An aspartate on the face of a helix, with two more acidic residues about a turn away on either side, marked the centre of this binding site. The target was an AraC-like DNA-binding protein from Microbulbifer hydrolyticus, and the binder was an antibody Fv.

Target sequence: MIIDFAKNFDYDVIRNYMHDNIEHACDLLDCTDLSVGEIAFQLGYDDPLYFSRVFKRVIGLSPSSYRDSAYQ

Starting design: VH: QVQLVQSGAEVKKPGASVKVSCKASGYTFTDYYMNWVRQATGQGLEWMGGMNLRKGKTGYAQKFQGRVTMTTNTAISTAYMELSSLRSEDTAVYYCVRKAPYLLVSPEERGFDPWGQGTLVTVSS VL: QSVLTQPPSASGTPGQRVTISCSGSSSNMEYISISWYQQLPGTAPKLLIYSNNKRASGVPDRFSGSKSGTSASLAIGGLQSEDEADYYCAARGGGSPFDTVFGGGTRLTVL

Backbone model:
Amino acid sequence: MIIDFAKNFDYDVIRNYMHDNIEHACDLLDCTDLSVGEIAFQLGYDDPLYFSRVFKRVIGLSPSSYRDSAYQ
Amino acid sequence: QVQLVQSGAEVKKPGASVKVSCKASGYTFTDYYMNWVRQATGQGLEWMGGMNLRKGKTGYAQKFQGRVTMTTNTAISTAYMELSSLRSEDTAVYYCVRKAPYLLVSPEERGFDPWGQGTLVTVSS
Amino acid sequence: QSVLTQPPSASGTPGQRVTISCSGSSSNMEYISISWYQQLPGTAPKLLIYSNNKRASGVPDRFSGSKSGTSASLAIGGLQSEDEADYYCAARGGGSPFDTVFGGGTRLTVL
């Protein structure tokens, strides 16, 4: 599913809520073409490298590897 | 109104394959993730895999990697799960289940909902 | 790669409050949401709680969810005989896209 960013997304809710934000990152990676840096920024991270480290710790893959995996 | 209806029960021999279908109605099929979960008799729920229907991206549980294939026919709002090289321990009820992505327009429930009615697959020697 | 641990059984008498725990193996639980499912005998699971503490449509308010640290809880107040069922927690796993881990399940008996 590709969801138009402007149609279906409430950045203010996500930006102000750090809890559960790695799960939200998975949906952004799966449903949009936003860069890893843009995703990190939208979720309230000021350092995309830190975001990538947290993501990899929780998910077991870097954000870019997660996005690129298992395409049919 | 929102409904997932699965194909009927199957009896298979070890080494065979099974393909279970799941027809969705009452919602926009490609806006939601589709997942497959199984449950052996008297046992817990076990996630098998899931997919993004628009991009065709799939993820399979490591345990099933190489034996499971999940596909769709979007023209008829139907998902399929095929499990090959069946063993007796694959005897289980297989469920399809929808999940809303977080980005879908609120207010959507974000868990697995609804579930299909389940398809019993029996693998007997 | 998370494992979710639930007690295998729980019990209570009608009218009591029962709590079912769901424990993760790491602090990673603070970054993912927990959902809860009820499975009545012979039926498909039904969503009770999503996003840690939000009730699904049609679920009575005597069902509630919470999450703190590496643990989540389902509480059932005003216990009724029809609450006798298996209860599962679930969370996003790791290692593959869409990966999901279910807890082992808790069989609730209403005495």

All structures and outcomes here were computed predictions, with no experimental confirmation. Binder residues are labelled HC or LC for the heavy or light chain, and unlabelled residues belong to the target. Numbering is sequential along each chain.

At the start, that central aspartate, Asp27, formed a salt bridge with LC Arg92, while its neighbours Glu23 and Asp30 paired with HC Lys99 and HC Lys57. Nonpolar patches flanked them: HC Leu103 covered Phe9, Leu28 and Cys31, and LC Tyr31 lay against Ile22, Val54 and Val58.

The first variant put leucine in place of HC Asn52, which had hydrogen-bonded to the backbone of Asp30. In silico, affinity improved greatly over the starting design. The leucine rested against Asp30 and Cys31, and HC Tyr33 gained a hydrogen bond to Asp30. Nonpolar cover probably suited this end of the helix better than a small amide did. This became the best design so far.

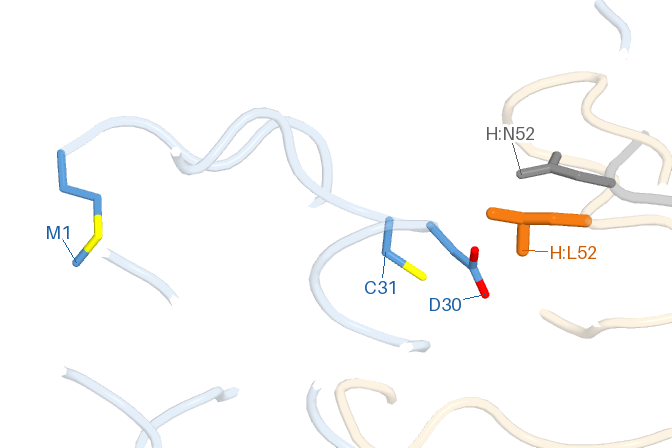
Leucine in place of HC Asn52 near target Asp30 and Cys31, with the old side chain gray, the new one orange and target residues blue. These views use one predicted model apiece and draw its polar contacts as dashes; the text follows the consensus of the predictions, so the two can differ.

Next came leucine in place of LC Met29, which had no lasting contact with the target. Predicted binding showed a loss relative to the best design so far. The leucine made no steady contact either, while the heavy chain lost interactions with Tyr71. The effect was presumably indirect, and methionine stayed.

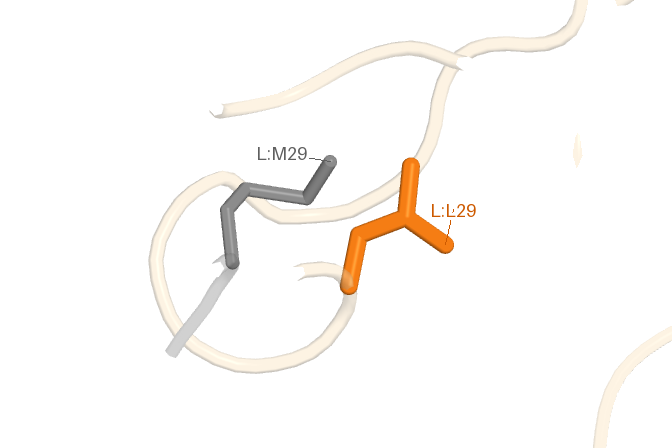
Leucine in place of LC Met29, with no target residue close enough to draw.

Isoleucine in place of HC Arg54 changed another residue without a steady partner. In terms of modelled binding, this was neither a gain nor a loss. The isoleucine also stayed out of regular contact, which may explain the indifference, and the variant was set aside.

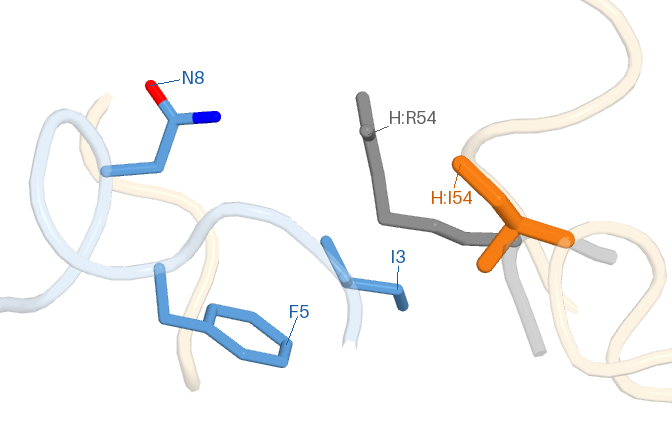
Isoleucine in place of HC Arg54, with target Ile3, Phe5 and Asn8.

One variant combined histidine in place of HC Pro101, isoleucine in place of HC Leu103 and proline in place of LC Ser96. HC Pro101 had grazed Asp27 and Cys31, HC Leu103 had covered its nonpolar patch, and LC Ser96 had brushed Leu61 and Tyr66. Relative to the best design so far, the predicted interaction became far weaker. Histidine pressed against Asp27 and Cys31, but isoleucine touched only Asp27 and Leu28, and the new proline had no steady contact. Losing the reach to Phe9 may have mattered, though no substitution could be singled out.

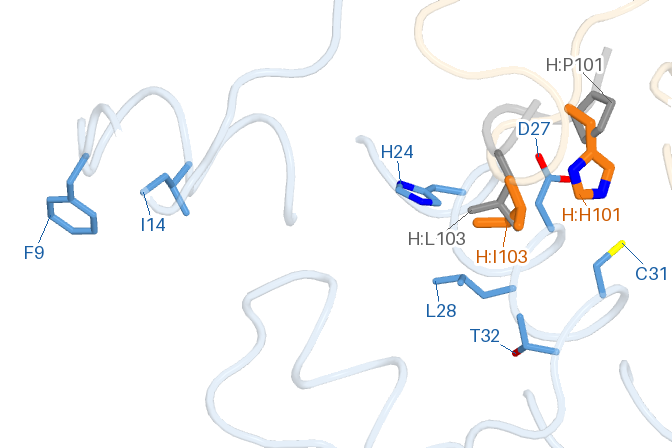
Isoleucine in place of HC Leu103 and histidine in place of HC Pro101, with target Phe9, Asp27, Leu28 and Cys31.

Proline in place of HC Arg54 was paired with arginine in place of LC Glu30. Only the glutamate had engaged the target, lying against His19 and sharing a backbone hydrogen bond with Asp20. Computed affinity declined sharply. Neither new residue held a contact, so the cost could have come from the lost light-chain interactions, from proline constraining its loop, or from both.

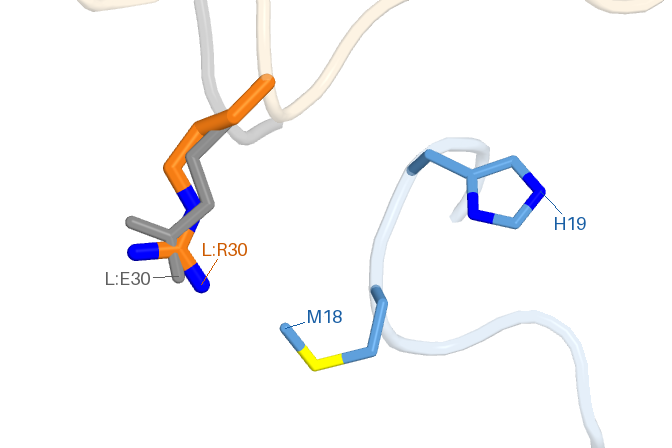
Arginine in place of LC Glu30, with target Met18 and His19.

Leucine in place of HC Phe112 altered a CDR-H3 residue with no persistent target contact. The result for predicted binding was a loss. Leucine likewise stayed off the target, and among other shifts LC Ile32 parted from Val58. The aromatic ring may have supported the binding loops from within the antibody.

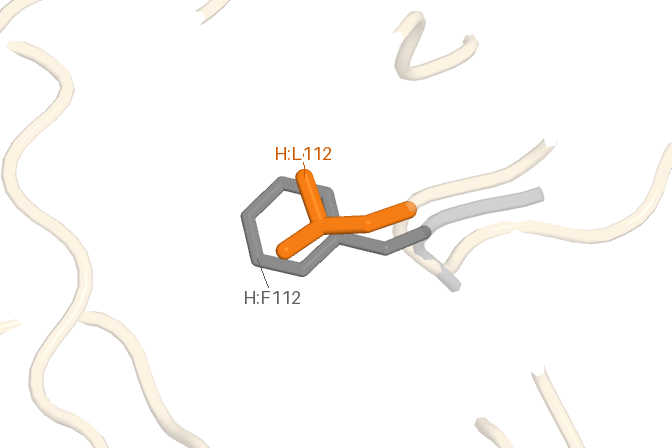
Leucine in place of HC Phe112, with no target residue near enough to show.

Lysine in place of HC Leu103 revisited the side chain covering Phe9, Leu28 and Cys31. In terms of modelled binding, it was a step backward. The lysine found no stable partner, and the binder shifted on the target. Although acidic residues lay nearby, this particular patch seemed to favor a hydrophobic side chain over a positive charge.

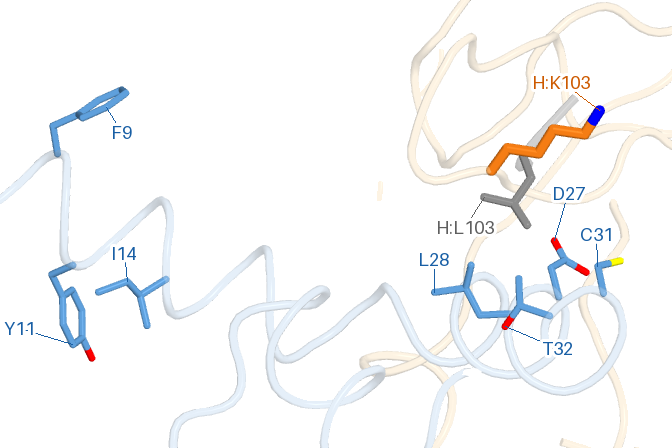
Lysine in place of HC Leu103, with target Phe9, Asp27, Leu28 and Cys31.

Another variant carried glycine in place of HC Leu52, methionine in place of HC Lys57 and lysine in place of LC Ser27. The leucine had touched Asp30 and Cys31, HC Lys57 had reached Ala70 and the Asp30 backbone, and the serine had hydrogen-bonded to Arg57. Together they made the predicted interaction far weaker. Glycine lost the leucine's contacts, methionine lay against Asp30, Ala70 and Tyr71, and the new lysine only skimmed Arg57. Lost packing and lost hydrogen bonds were both plausible causes.

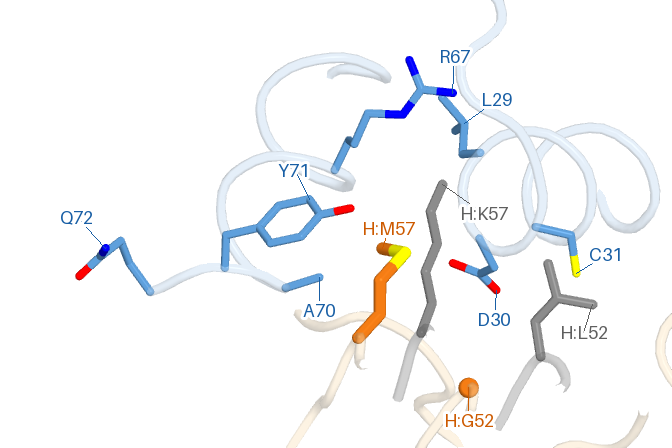
Methionine in place of HC Lys57 and glycine in place of HC Leu52, with target Asp30, Cys31, Ala70 and Tyr71.

Tyrosine in place of HC Lys55 came with glycine in place of LC Ser33. The lysine had leaned on Cys31, and the serine had touched and hydrogen-bonded to Glu23. In silico, affinity fell far below that of the best design so far. Tyrosine kept the Cys31 contact and bonded to its backbone, while glycine held Glu23 only through its own main chain. Removing the serine hydroxyl may have been costly, but the bulky tyrosine could not be cleared of blame.

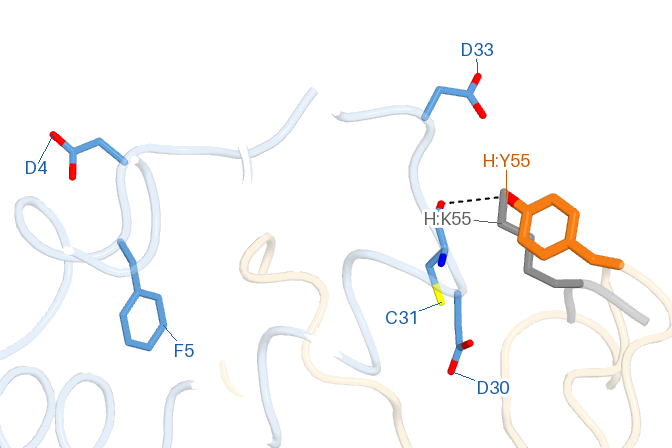
Tyrosine in place of HC Lys55, with target Asp30, Cys31 and Asp33.

Glutamate in place of HC Tyr102 changed a residue that lay across Glu23, His24 and Asp27. Predicted binding showed a large loss. The glutamate retained the His24 contact and a main-chain hydrogen bond to Asp27, but it brought a negative charge close to Glu23. Repulsion from the acidic helix was the likely reason.

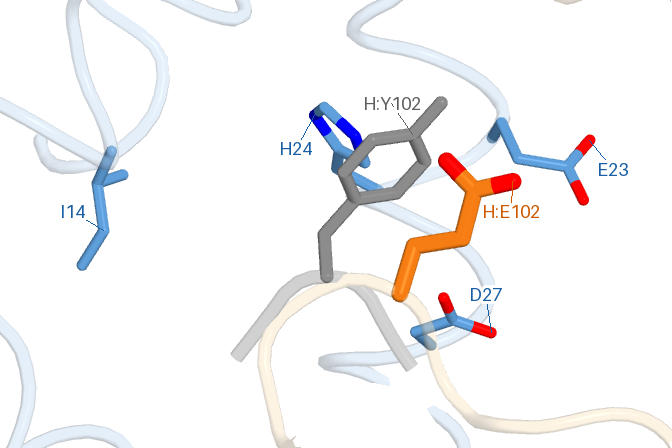
Glutamate in place of HC Tyr102, with target Glu23, His24 and Asp27.

Prolines were then tried in place of both HC Tyr33 and LC Arg92. The tyrosine had hydrogen-bonded to Asp27 and Asp30, while the arginine had formed salt bridges with both and a hydrogen bond with Tyr66. For modelled binding, this was a large step backward. The prediction did not settle on a reliable arrangement, so new contacts could not be read. Proline offers no hydrogen-bond donor to an aspartate and may also have distorted the loops.

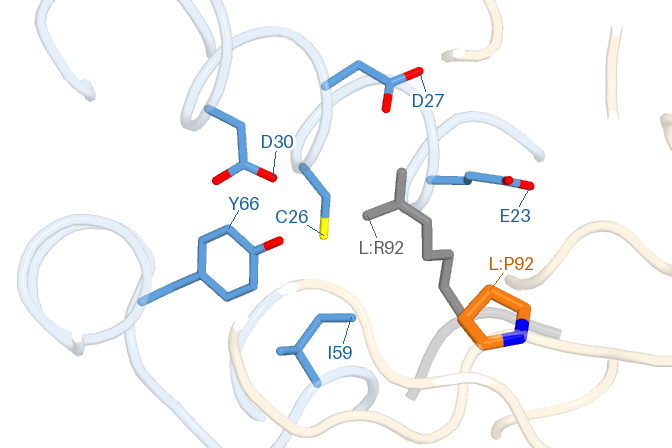
Proline in place of LC Arg92, with target Glu23, Asp27, Asp30 and Tyr66.

The next variant had serine in place of HC Pro101, arginine in place of HC Val105 and glycine in place of LC Asp99. The proline had grazed Asp27 and Cys31, the valine had touched Asn8, and the aspartate had no regular partner. The substitutions made the predicted interaction stronger. Serine kept the same light touch, neither arginine nor glycine held the target, and LC Gln1 gained a backbone hydrogen bond with Val58. These contacts explained little, although a more positive binder might have suited the acidic site. All three substitutions were carried forward.

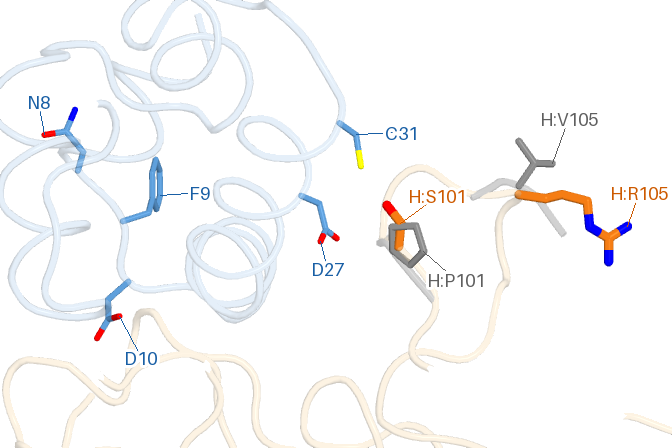
Arginine in place of HC Val105 and serine in place of HC Pro101, with target Asn8, Asp10, Asp27 and Cys31.

Leucine in place of LC Tyr31, methionine in place of LC Arg92 and glutamine in place of LC Pro97 followed together. The tyrosine had contacted Tyr50 and Val54, the arginine had bridged Asp27 and Asp30, and the proline had rested on Tyr66, Ser69 and Ala70. Computed affinity declined steeply. In a shifted pose, leucine met Val54, Arg57 and Val58, methionine met Ile22, Glu23 and Ile59, and glutamine kept only Tyr66. Losing the arginine's salt bridges probably contributed, though that change was not tested alone.

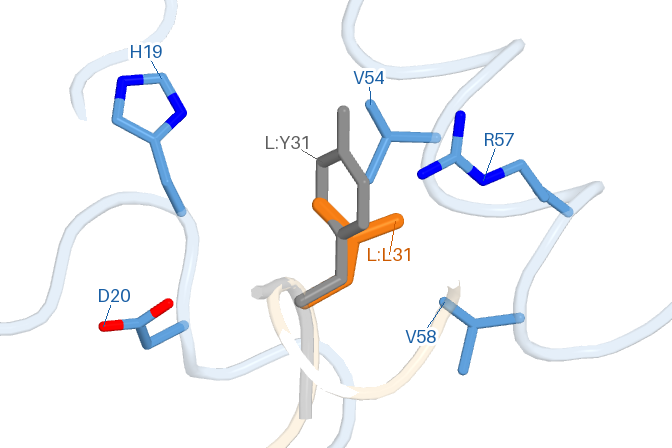
Leucine in place of LC Tyr31 near target Val54, Arg57 and Val58, with the old binder laid onto the new pose.

Valine in place of LC Thr100 swapped a hydroxyl for a methyl group at a position without steady target contact. The predicted result was parity with the best design so far. Valine found no partner either, and its similar shape probably disturbed little. Threonine was retained.

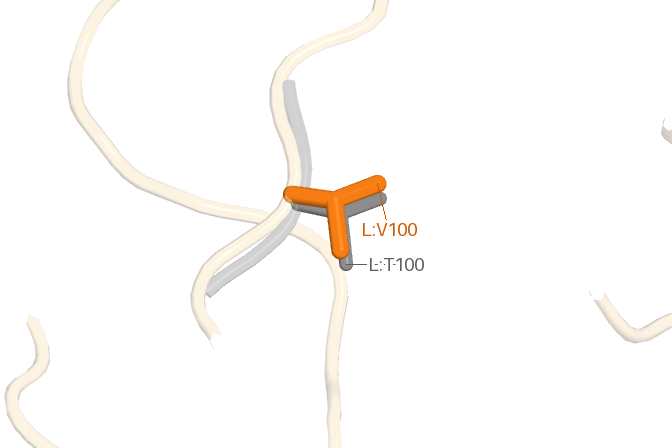
Valine in place of LC Thr100, with no target residue within drawing range.

Isoleucine in place of HC Arg54 and leucine in place of LC Met29 then returned as a pair, again replacing residues with no lasting contact. In terms of modelled binding, this was an improvement, and both were kept. Neither engaged the target, but LC Tyr31 gained backbone hydrogen bonds with Asn21 and Glu23 and contact with Val58, while HC Lys99 lost its salt bridge to Glu23. CDR-L1 may have seated better. Singly, on an earlier design, the isoleucine had been neutral and the leucine harmful, so their effects apparently depended on each other or on the intervening substitutions.

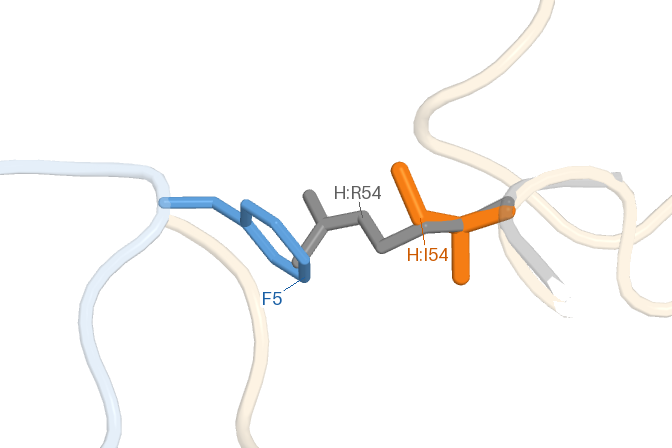
Isoleucine in place of HC Arg54 near target Phe5, with the old binder laid onto the new pose.

Serines in place of HC Leu52 and HC Lys57 were combined with isoleucine in place of LC Pro97. The leucine had touched Asp30, the lysine Ala70 and Gln72, and the proline Tyr66, Ser69 and Ala70. Relative to the best design so far, the predicted interaction was much weaker. Both serines made only glancing contact, and isoleucine missed Ser69. The serines were perhaps too short to cover this surface, although losing the rigid proline could also have mattered.

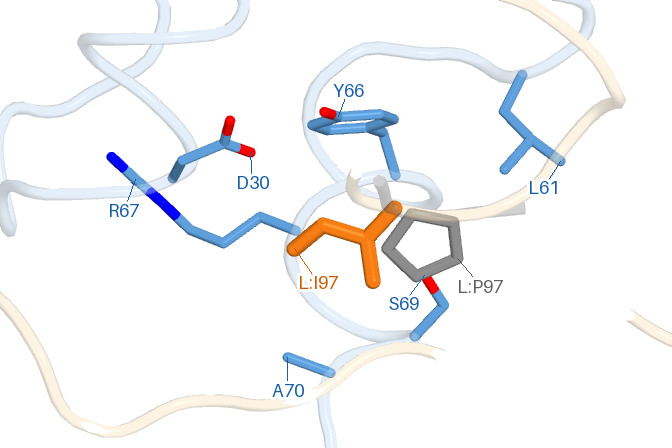
Isoleucine in place of LC Pro97, with target Tyr66, Ser69 and Ala70.

Another variant put arginine in place of HC Lys57, glycine in place of HC Tyr102 and leucine in place of LC Ile32. The lysine had contacted Ala70 and Gln72, the tyrosine Glu23, His24 and Asp27, and the isoleucine Ile22 and Val58. In silico, affinity was on par with the best design so far, which stayed unchanged. Arginine touched Ala70 and bonded to the Arg67 backbone, glycine's main chain bonded to Asp27, and leucine kept Val58. Either the tyrosine ring was dispensable or the other substitutions made up for it.

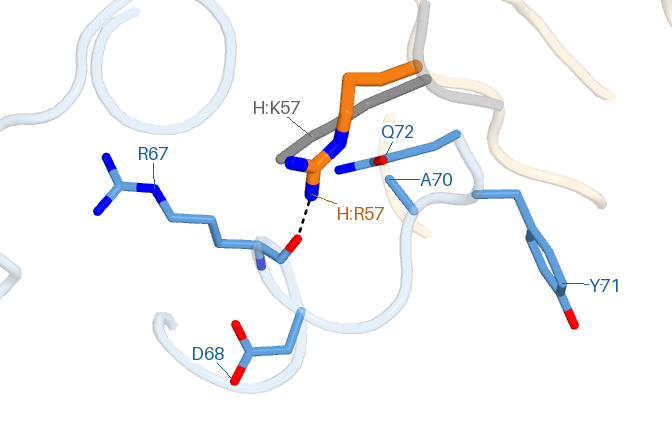
Arginine in place of HC Lys57, with target Arg67, Ala70 and Gln72.

The best design overall was predicted to bind far better than the start, with a confidently modelled interface. It had leucine in place of HC Asn52, isoleucine in place of HC Arg54, serine in place of HC Pro101, arginine in place of HC Val105, leucine in place of LC Met29 and glycine in place of LC Asp99.

Final design: VH: QVQLVQSGAEVKKPGASVKVSCKASGYTFTDYYMNWVRQATGQGLEWMGGMLLIKGKTGYAQKFQGRVTMTTNTAISTAYMELSSLRSEDTAVYYCVRKASYLLRSPEERGFDPWGQGTLVTVSS VL: QSVLTQPPSASGTPGQRVTISCSGSSSNLEYISISWYQQLPGTAPKLLIYSNNKRASGVPDRFSGSKSGTSASLAIGGLQSEDEADYYCAARGGGSPFGTVFGGGTRLTVL

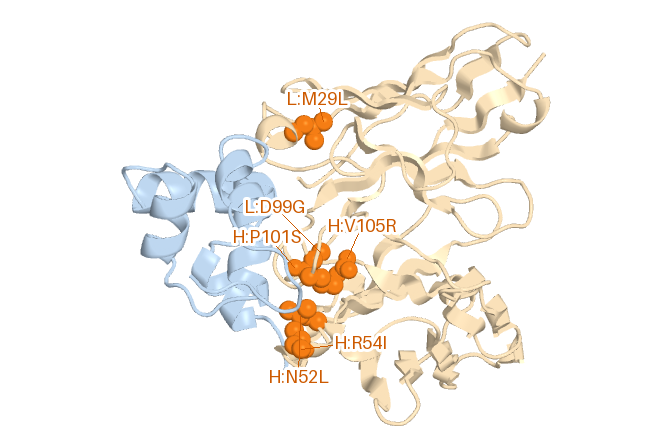
The whole final complex, with the target pale blue, the binder pale orange and side chains that differ from the start as orange spheres.

The predictions favored a binder that met the acidic helix with positive charge and hydrogen-bond donors. LC Arg92 paired with Glu23, Asp27 and Asp30, supported by HC Tyr33 and LC Ser33, and every variant replacing one of these fared much worse, though always alongside other substitutions. Single substitutions gave clearer support for leucine at HC 52, beside Asp30, and at HC 103, over Leu28 and Cys31. Further nonpolar contact came from LC Tyr31 and LC Ile32 around Val58, and from LC Pro97 against Tyr66.

The predictions disfavored negative charge at HC 102, positive charge at HC 103 and leucine in place of HC Phe112, as well as combinations that shrank HC Leu52. Positions with little direct contact were worth varying too, but their predicted value depended on the rest of the design.